Target, a peroxiredoxin from Spirosomataceae: MQTKKIEPSSGNGLKSFRPKALQASNTAPDFTILKANGSWQKLPETLENLPYFKLSQLIRLRPLVLSFYSPSWSSYGDIHLELLQKAHKRIKDIGAEILILTNVGPENLSRLTQKYKLSINICYDQNNQIARSFGIFSENYPIWKRTTGISEQVPLPATYIIMPNRLIIHDFVDEDFDNFFSIRELEAFIKVYLRN

Starting antibody Fv: VH: QVQLVQSGAEVKKPGASVKVSCKGSGYTFTKYSIHWVRQAPGQRLEWIGEIYVNYGLPRYNQKFKGRVTLTVDISASTAYMELSSLRSEDTAVYYCARIRPVFGPDQIWGQGTLVTVSS VL: DVVMTQSPLSLPVTPGEPASISCRSSQSFLQRLNPNGLNWYLQKPGQSPQLLIYGISNRASGVPDRFSGSGSGTDFTLKISRVEAEDVGVYYCMQYEFGTSTFGQGTKVEIK

Backbone model:
């Protein structure tokens, strides 16, 4: 399911090489999750003994709020995590889960979890590969450098609602680090879906 | 042009409050945080706090917590800083600055507002 | 709160010569994963502060390449490779790594 590389159509190159972020109505990639790459507060019992699993296995029974995070986002990142923490119980109570993907290696996840007292599943996205498949990361088109002083390779802020069939029903992508996802919107979209 | 225009100078007595306004124009007001910084005569710059405009979400320097309130009026594209229980050492020029939530190169500073606290 | 300590506080310079300003943090940035939250500002007489360096080492738009920033841990440096008369004013470091922002005391750069 790889999208084809788009050839430049002009000499300007403005958006012809720019990755396009996945949106509502797109299908999320069925990416592989290495269990050792995550700090798991709770996994479905069927996955607890597997060394790896696919996104489709993780979300088989419940919608997922998938949210990208980097500690390099400084205070923006702090607020992003605070909002996810604030949302977590509300999202779980209405029948969905949250997974945080981060460019922090597994050796540092426990420090991150402890610092922010995270109660949310969090997993390392090695080399931003999952972020790249969502179109929110490209080392050759570093959008984050337009508006930030971040020297590391980081994903753009993005939060998705992904249904068990991997349909994206809501997307939030912030290329300019100037806004945050809406907890109220996340709840509204999940509730509408679960009512059928 | 992108600019921040602050309210005029104020003279206050000890114990009073002051509310300084900062009106943004020429840009999407909700896309940026507003920071407040002061400078007493001959002294260093001192960060007071910031507010993430879209959420109305403030963060404060601990020194001022309890005395400062940061607010926004999105429909007026205006941020406010209110400082209460004024003392003579609060005499300063108060600046607002437009900064993205992640500090980056696109910063605009207001012209400053002199607040004088004297008996 | 995090205290930022600048050195020297006063720096008389001769045009054409290099200058260096130090900024020390009371908390190590190494406590944070992938830290970058340090800026440098210049405040010229009678003006609002202007951004010189953001994210430790990135020059702001329009800032000459004679300005450079570096550092890690607790120690950060602003260098001016060849001071010009227009560079006079007060230089401030500012941290924004630890959830709040803190300025250093300032370094007043003057022509001898």
């Amino acid at each position: 399911m790889q999208t084809k590389k788009i050839e430049p159509s002009s000499g300007n190159g403005l958006k012809s090489f720019r990755p396009k972020a996945l949106q509502a109505s797109n299908t999320a990639p069925d990416f592989t999750i290495l269990k050792a790459n995550g700090s798991w507060q709770k996994l479905p019992e069927t996955l607890e003994n597997l060394p790896y699993f696919k996104l489709s296995q993780l979300i088989r029974l419940r919608p997922l709020v998938l949210s990208f995070y980097s500690p390099s986002w400084s205070s923006y990142g702090d607020i992003h995590l605070e909002l996810l923490q604030k949302a977590h119980k509300r999202i779980k109570d209405i029948g969905a889960e949250i997974l945080i993907l981060t460019n922090v290696g597994p050796e540092n996840l426990s420090r991150l979890t402890q610092k922010y007292k995270l109660s949310i599943n969090i997993c390392y996205d090695q080399n931003n590969q999952i972020a790249r498949s969502f179109g929110i990361f490209s080392e050759n088109y570093p959008i984050w450098k337009r508006t930030t002083g971040i020297s590391e390779q980081v994903p753009l802020p993005a939060t998705y609602i992904i249904m068990p069939n991997r349909l994206i029903i809501h997307d939030f992508v912030d290329e300019d680090f100037d806004n945050f996802f809406s907890i109220r919107e996340l709840e509204a979209f999940i509730k509408v879906y679960l009512r059928n | 042009q992108v600019q921040l225009v602050q309210s005029g100078a104020e003279v206050k007595k000890p114990g009073a409050s002051v509310k300084v306004s900062c009106k943004g124009s020429g840009y999407t007001f909700t896309k940026y945080s507003i920071h407040w910084v002061r400078q007493a005569p001959g002294q260093r710059l001192e960060w007071i706090g910031e507010i993430y405009v879209n959420y109305g979400l403030p963060r404060y320097n601990q020194k001022f917590k309890g005395r400062v309130t940061l607010t926004v009026d999105i429909s007026a594209s205006t941020a406010y800083m209110e400082l209460s229980s004024l003392r003579s050492e609060d005499t300063a020029v108060y600046y607002c600055a437009r900064i993205r939530p992640v500090f980056g190169p696109d910063q605009i500073w207001g012209q400053g507002t002199l607040v004088t606290v004297s008996s | 709160d995090v205290v930022m300590t600048q050195s020297p506080l006063s720096l008389p310079v001769t045009p054409g010569e290099p200058a260096s300003i130090s900024c020390r943090s009371s908390q190590s940035f190494l406590q944070r994963l992938n830290p970058n939250g340090l800026n440098w500002y210049l405040q010229k007489p009678g003006q609002s502060p202007q951004l010189l360096i953001y994210g430790i080492s990135n020059r702001a738009s329009g800032v000459p390449d004679r300005f450079s920033g570096s550092g890690s841990g607790t120690d950060f440096t602003l260098k001016i490779s060849r001071v010009e008369a227009e560079d006079v004013g007060v230089y401030y470091c500012m941290q924004y790594e630890f959830g709040t922002s803190t300025f250093g005391q300032g370094t007043k750069v003057e022509i001898k």

The site comprised a largely helical stretch from target Pro71 to Leu83, a patch around Arg111, Lys115 and Tyr116, and the segments Thr147 to Glu152 and Asp176 to Phe181. Numbering is sequential along each chain. All structures and binding effects were computed, and none was measured experimentally.

The first variant changed heavy-chain Lys31 to Arg in CDR-H1, where the lysine formed a salt bridge with target Asp178. According to the prediction, the antibody held the target about as well as before. Arginine kept that bridge and also reached Asp176, without evident benefit, so the starting design remained the running best.

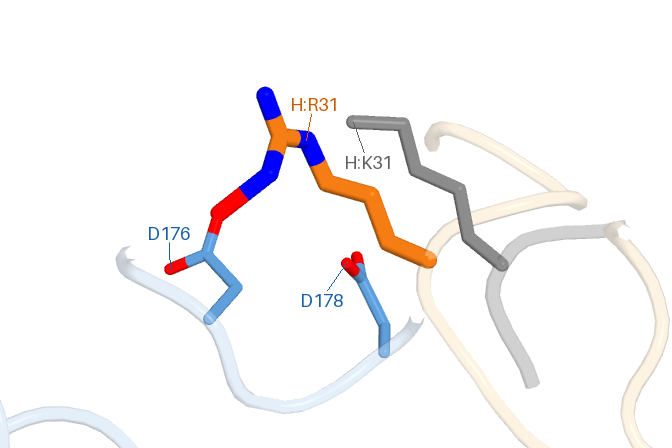
Heavy-chain Lys31 to Arg near target Asp176 and Asp178, with the old side chain gray, the new one orange and target residues blue. Here and below, any dashes link polar atoms that lie close in one sampled model; some don't hold up in repeat predictions, and the text doesn't count them.

The next variant combined heavy-chain Asn54 to Gly and Val102 to Leu with light-chain Arg32 to Gly and Asn34 to Val. The original residues' target partners included Asn179, Phe177, Asp78 and Ser72, respectively. In the computational screen, the set weakened binding. No reliable pose emerged to show which mutation was responsible.

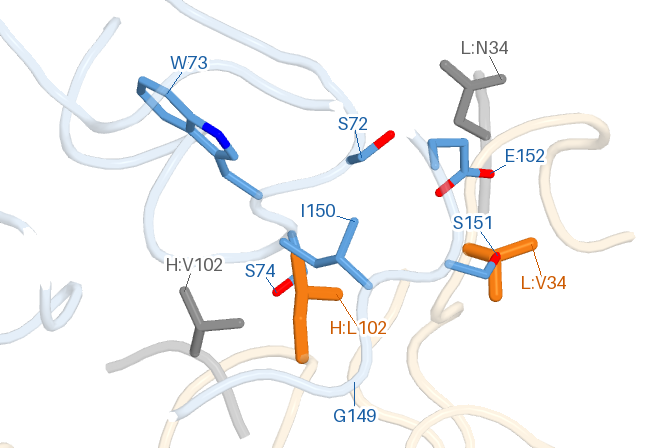
Heavy-chain Val102 to Leu and light-chain Asn34 to Val, overlaid on the earlier pose near target Ser72, Trp73, Ile150 and Glu152.

Heavy-chain Leu57 to Met, Pro101 to Val and Gly104 to Asn were tested with light-chain Leu33 to Met. On the target, Leu57 had contacted Ile79, Pro101 had lain against Tyr76 and Phe177, Gly104 had grazed Thr147, and Leu33 had met Pro71 and Val104. This variant was predicted to bind worse. Its placement was too uncertain to support a structural explanation.

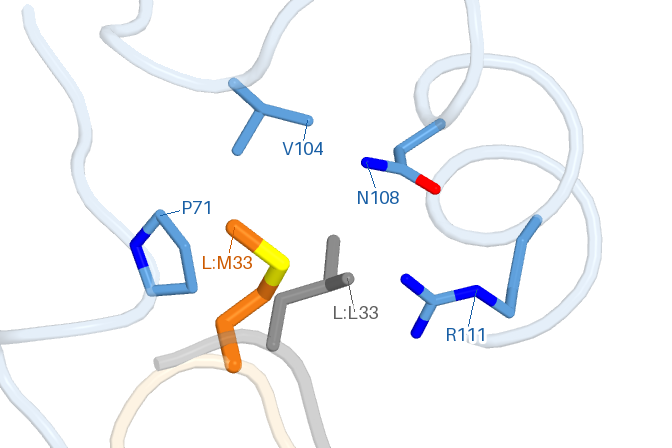
Light-chain Leu33 to Met near target Pro71, Val104, Asn108 and Arg111.

Heavy-chain Phe103 to Pro replaced a CDR-H3 residue that only brushed target Thr148 and Gly149. The mutation greatly improved predicted binding and was carried forward. Proline rested against target Ser74 and Gly149 and formed a backbone-to-backbone hydrogen bond with Gly149, while heavy-chain Arg100 and Pro101 gained hydrogen bonds to target Thr147 and Ser75. Proline restricts the backbone, and it likely held the loop in a shape that suited the site.

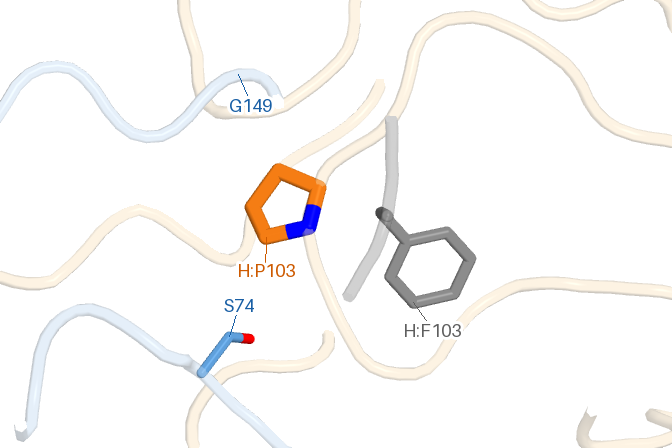
Heavy-chain Phe103 to Pro near target Ser74 and Gly149.

Light-chain Arg32 to Gly removed a CDR-L1 side chain that paired with target Asp78 and hydrogen-bonded to Tyr116, but also lay against the positively charged Lys115. The computed verdict was a large improvement, and this became the running best. Glycine barely reached target Arg111, and the pose shifted, bringing heavy-chain Tyr55 onto target Ile79 and Phe180. Relief of crowding and charge repulsion may have outweighed the lost polar contacts.

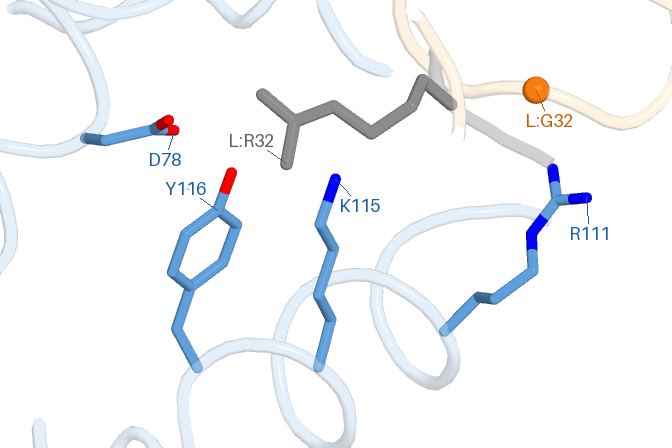
Light-chain Arg32 to Gly near target Asp78, Arg111, Lys115 and Tyr116.

In the same loop, light-chain Asn34 to Val altered a residue in faint contact with target Pro71, Ser72, Ser74 and Glu152. The prediction made this antibody far worse at holding the target. Valine packed against Glu152, but light-chain Gln31 and Leu33 lost their contacts with target Arg111 and Leu112. A side chain branched close to the backbone may have distorted the loop, which could also have masked the benefit of Gly32 in the earlier combination.

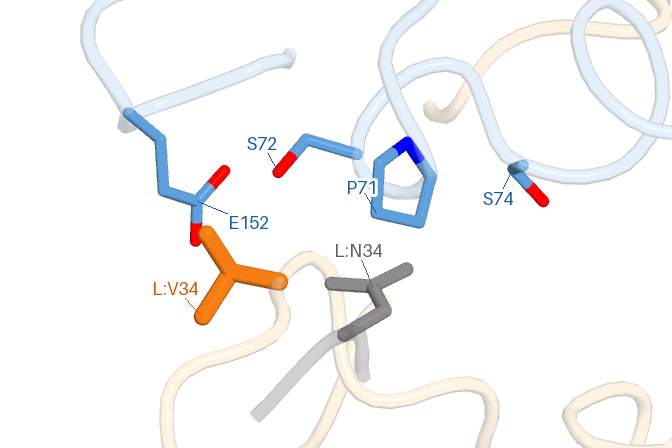
Light-chain Asn34 to Val near target Pro71, Ser72, Ser74 and Glu152.

Light-chain Phe98 to Leu changed a CDR-L3 residue with no stable target contact. It was predicted to leave binding essentially unchanged and was set aside. Leucine reached target Lys115 and Tyr116, but CDR-L1 lost contacts with Arg111 and Leu112, so gains and losses may have cancelled.

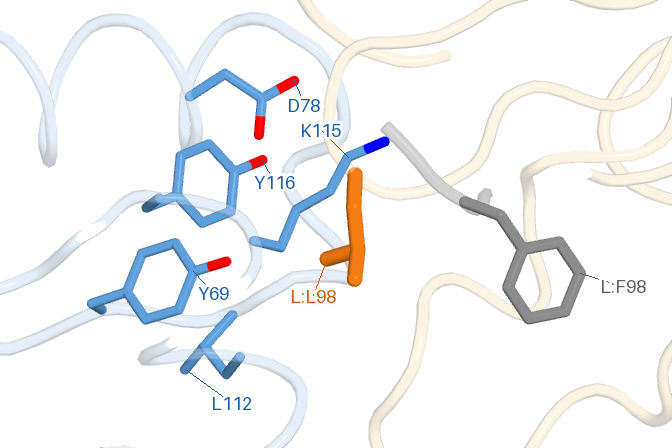
Light-chain Phe98 to Leu near target Leu112, Lys115 and Tyr116, with the earlier antibody overlaid on the new pose.

Another variant combined heavy-chain Tyr52 to Phe, Tyr55 to Val, Arg59 to Asp and Pro103 to Leu. The tyrosines had covered target Ile79 and Phe180, the arginine had paired with Asp78, and the proline had hydrogen-bonded to Gly149. The variant was predicted to bind far worse, and it gave no dependable pose. An acid near target Asp78, reduced hydrophobic cover and a looser CDR-H3 were all plausible causes, but could not be separated.

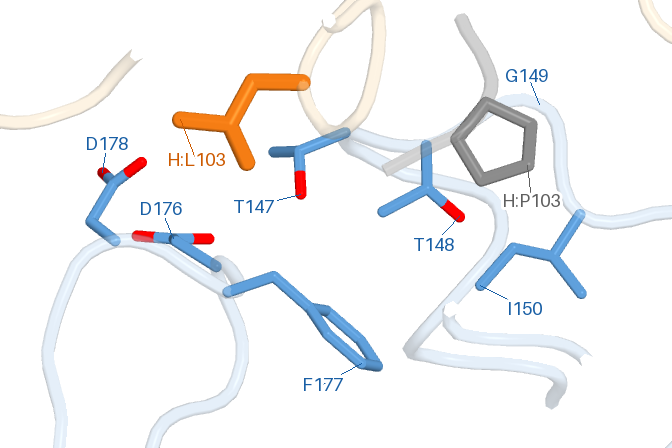
Heavy-chain Pro103 to Leu, overlaid on the earlier pose near target Thr148, Gly149, Ile150 and Phe177.

Heavy-chain Ser33 to Leu enlarged a CDR-H1 residue that made no consistent contact with the target. It had no appreciable effect on modelled binding, and the running best stood. Leucine only grazed target Ser75, apparently too lightly to matter.

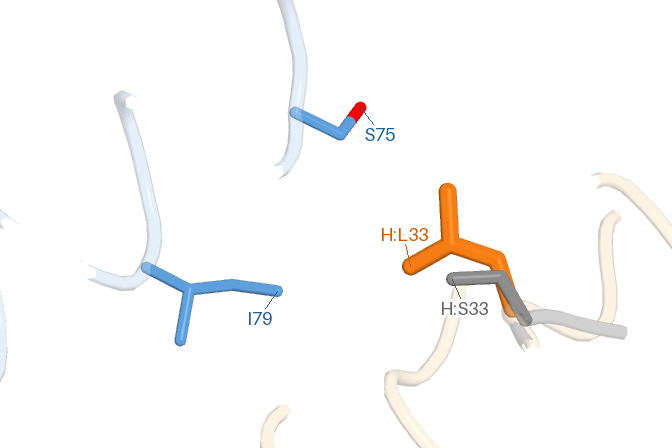
Heavy-chain Ser33 to Leu near target Ser75 and Ile79.

Heavy-chain Ser33 to Leu and light-chain Phe98 to Leu were then combined with light-chain Asn58 to Gln and Tyr96 to His. Asn58, in CDR-L2, had hydrogen-bonded to target Ser151, and Tyr96, in CDR-L3, had brushed Ser74. The predicted verdict was improved binding, and all four mutations were carried forward.

In a shifted pose, light-chain His96 hydrogen-bonded to target Ser75 and Asp78, and Gln58 to the backbone of Gly149. Light-chain Leu98 lay against target Leu112, Lys115 and Tyr116, and heavy-chain Leu33 against Ser75. Since neither leucine had helped alone, the gain may have come from the new polar contacts or from the mutations acting together.

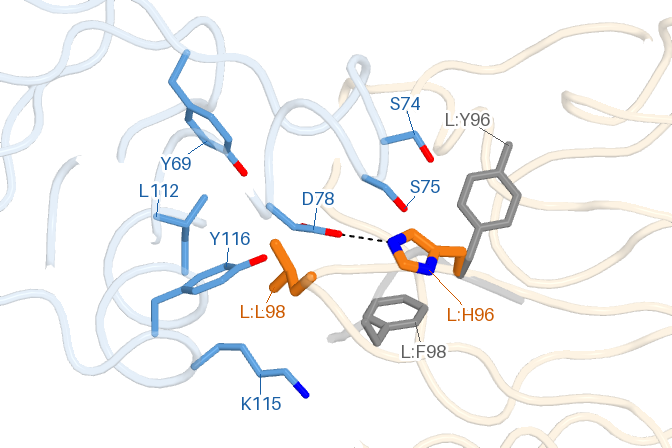
Light-chain Phe98 to Leu and Tyr96 to His near target Ser75, Asp78, Lys115 and Tyr116, with the earlier antibody overlaid on the new pose.

Light-chain Asn34 to Tyr replaced a residue that now skimmed target Ser72, Ser151 and Glu152. According to the prediction, the antibody held the target no better or worse, and asparagine was retained. Tyrosine packed against Glu152 and bonded to it through its own backbone. Tolerance of this large residue suggested that shape, more than size, had counted against valine.

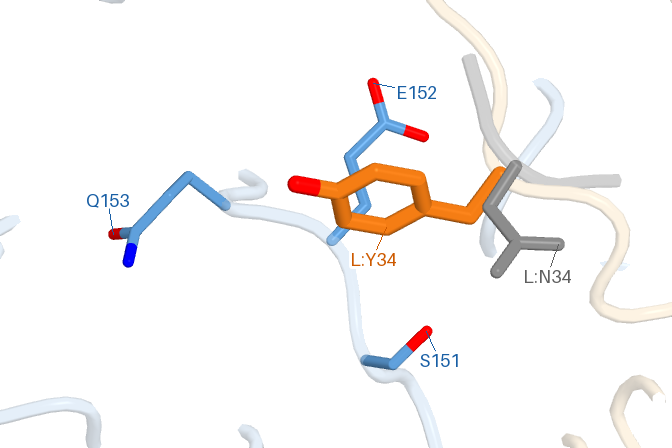
Light-chain Asn34 to Tyr near target Ser151, Glu152 and Gln153.

Light-chain Leu33 to Phe altered the neighbouring residue, which rested on target Val104. The screen predicted little change in binding, and leucine stayed. Phenylalanine made only glancing contact with target Pro71, Ser72 and Glu152, suggesting that the Val104 contact was dispensable.

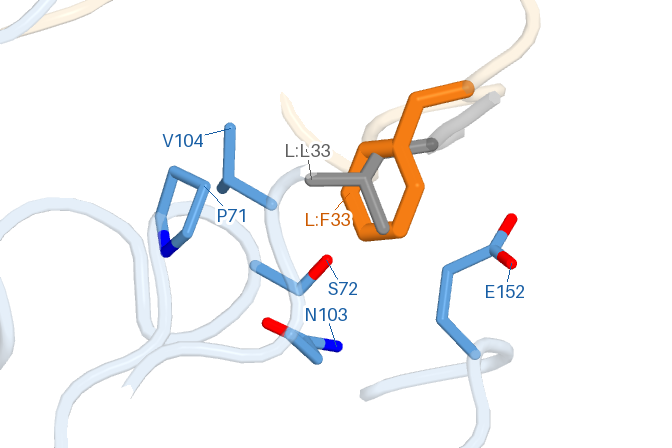
Light-chain Leu33 to Phe near target Pro71, Ser72, Val104 and Glu152.

Heavy-chain Leu33 to Phe, Val53 to Pro, Val102 to Thr and Pro103 to Phe were made together. Leu33 had touched target Ser75, Val53 had no regular partner, Val102 had sat among Tyr76, Thr148 and Phe177, and Pro103 had met Ser74, Gly149 and Ile150. This variant was expected to bind far worse. The backbone bond from position 103 to target Gly149 disappeared, and heavy-chain Arg100 lost its polar links to target Thr147, Asp176 and Asp178. This fitted a loop-shaping role for Pro103, although the other mutations may have contributed.

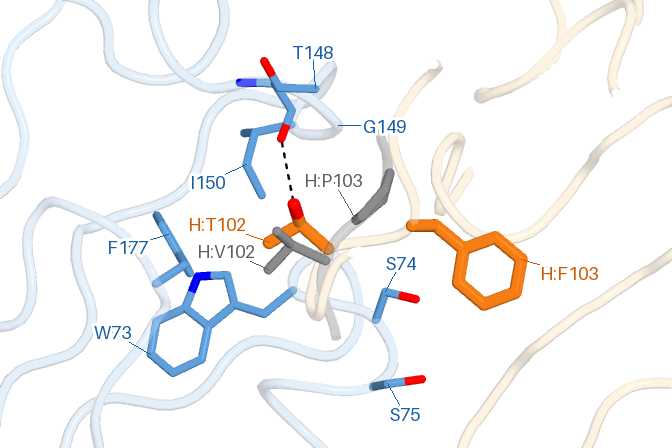
Heavy-chain Val102 to Thr and Pro103 to Phe near target Ser74, Thr148, Gly149 and Phe177.

Heavy-chain Tyr55 to Lys and Val102 to Leu were paired with light-chain Asn34 to Gly and Leu98 to Phe. On the target, Tyr55 had covered Leu83 and Phe180, Val102 had met Tyr76 and Phe177, Asn34 had skimmed Ser72, and Leu98 had contacted Leu112, Lys115 and Tyr116. The set greatly weakened predicted binding. Lys55 lacked the contact with target Leu83, Leu102 traded Tyr76 and Thr148 for other partners, and Phe98 kept only Lys115. Poorer hydrophobic fit was a likely cause, though no single mutation could be blamed.

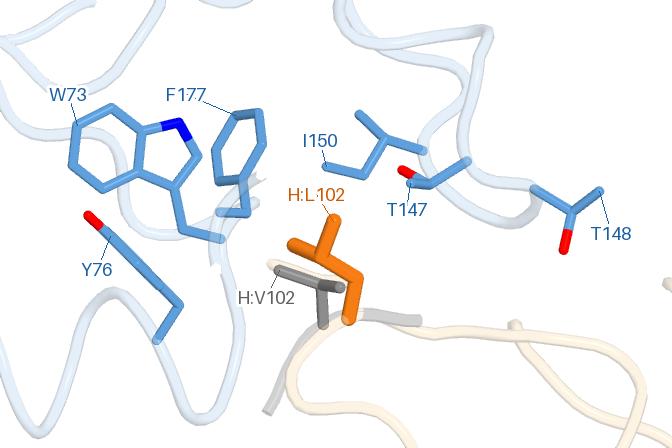
Heavy-chain Val102 to Leu near target Trp73, Tyr76, Ile150 and Phe177.

Light-chain Gln31 to Glu added a charge to a CDR-L1 position that lightly touched target Asn108. The computed verdict was steady binding, and the running best was kept. Glutamate lay near the likewise negative target Glu107, perhaps too peripherally for repulsion to matter.

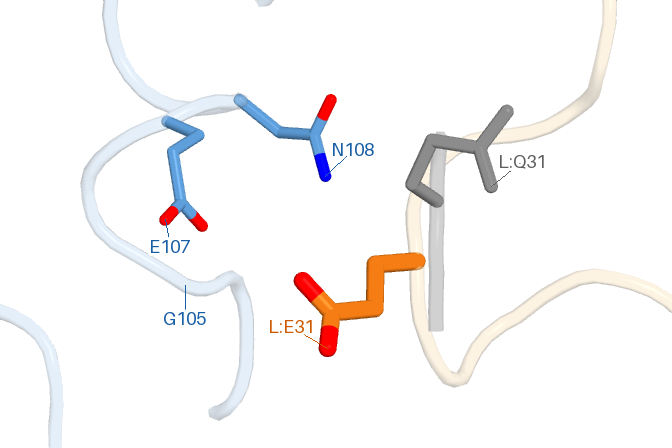
Light-chain Gln31 to Glu near target Gly105, Glu107 and Asn108.

Heavy-chain Lys31 to Phe and Tyr55 to Phe were tested with light-chain Leu30 to Tyr and the framework mutation Tyr54 to Ile. Lys31 had paired with target Asp178, Tyr55 had covered Leu83 and Phe180, Leu30 had met Pro71, Asn108 and Arg111, and Tyr54 had rested on Gly149. The prediction made this antibody worse at holding the target. Phe55 preserved its hydrophobic contacts, but the other new residues scarcely reached the surface, and target Asp178 lost its salt bridges to heavy-chain positions 31 and 100. These losses together may have explained the decline.

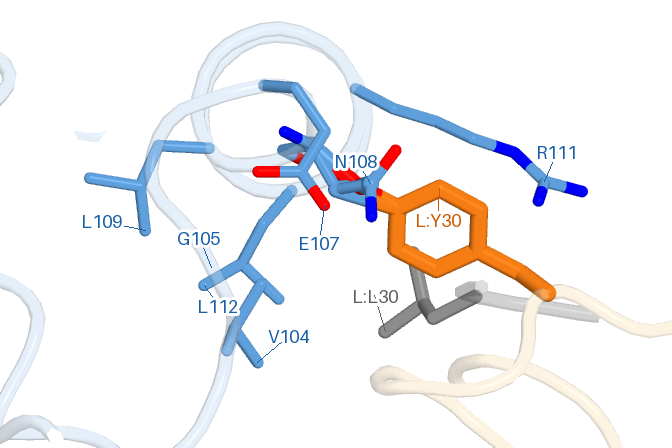
Light-chain Leu30 to Tyr near target Val104, Asn108, Arg111 and Leu112.

The best design overall carried heavy-chain Leu33 and Pro103 with light-chain Gly32, Gln58, His96 and Leu98. It had a confidently modelled interface and was predicted to bind far better than the start.

Its sequence: VH: QVQLVQSGAEVKKPGASVKVSCKGSGYTFTKYLIHWVRQAPGQRLEWIGEIYVNYGLPRYNQKFKGRVTLTVDISASTAYMELSSLRSEDTAVYYCARIRPVPGPDQIWGQGTLVTVSS VL: DVVMTQSPLSLPVTPGEPASISCRSSQSFLQGLNPNGLNWYLQKPGQSPQLLIYGISQRASGVPDRFSGSGSGTDFTLKISRVEAEDVGVYYCMQHELGTSTFGQGTKVEIK

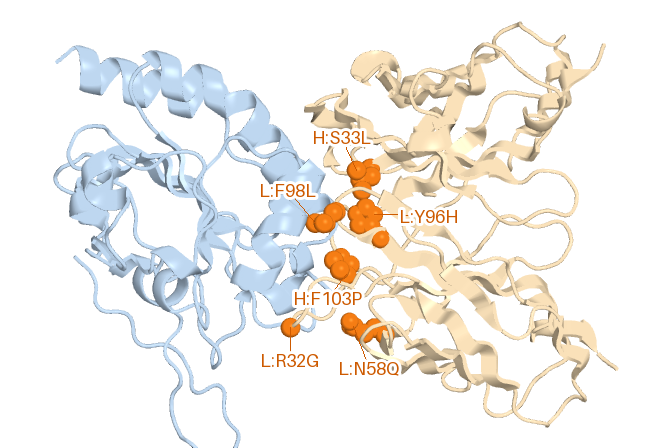
The whole final complex, with the target pale blue, the antibody pale orange and side chains that differ from the start as orange spheres.

The predictions favored, most clearly, proline at heavy-chain 103 beside target Gly149 and glycine in place of arginine at light-chain 32. The preferred CDR-H3 also placed Arg100 against target Asp178 and compact, nonpolar Pro101 and Val102 against Tyr76. Around this core, the best design set aromatic heavy-chain residues 52 and 55 over target Ile79, Leu83 and Phe180, and basic heavy-chain residues 31 and 59 by Asp178 and Glu82. Its light chain offered a hydrogen-bonding His96 to target Ser75 and Asp78, and an aliphatic Leu98 to Leu112 and Tyr116. Support for these surrounding choices came mainly from contacts and combined mutations. The predictions disfavored a long cation beside target Lys115, valine at light-chain 34, phenylalanine at heavy-chain 103, and combinations that disturbed heavy-chain 101 to 103 or removed the salt bridges to target Asp178.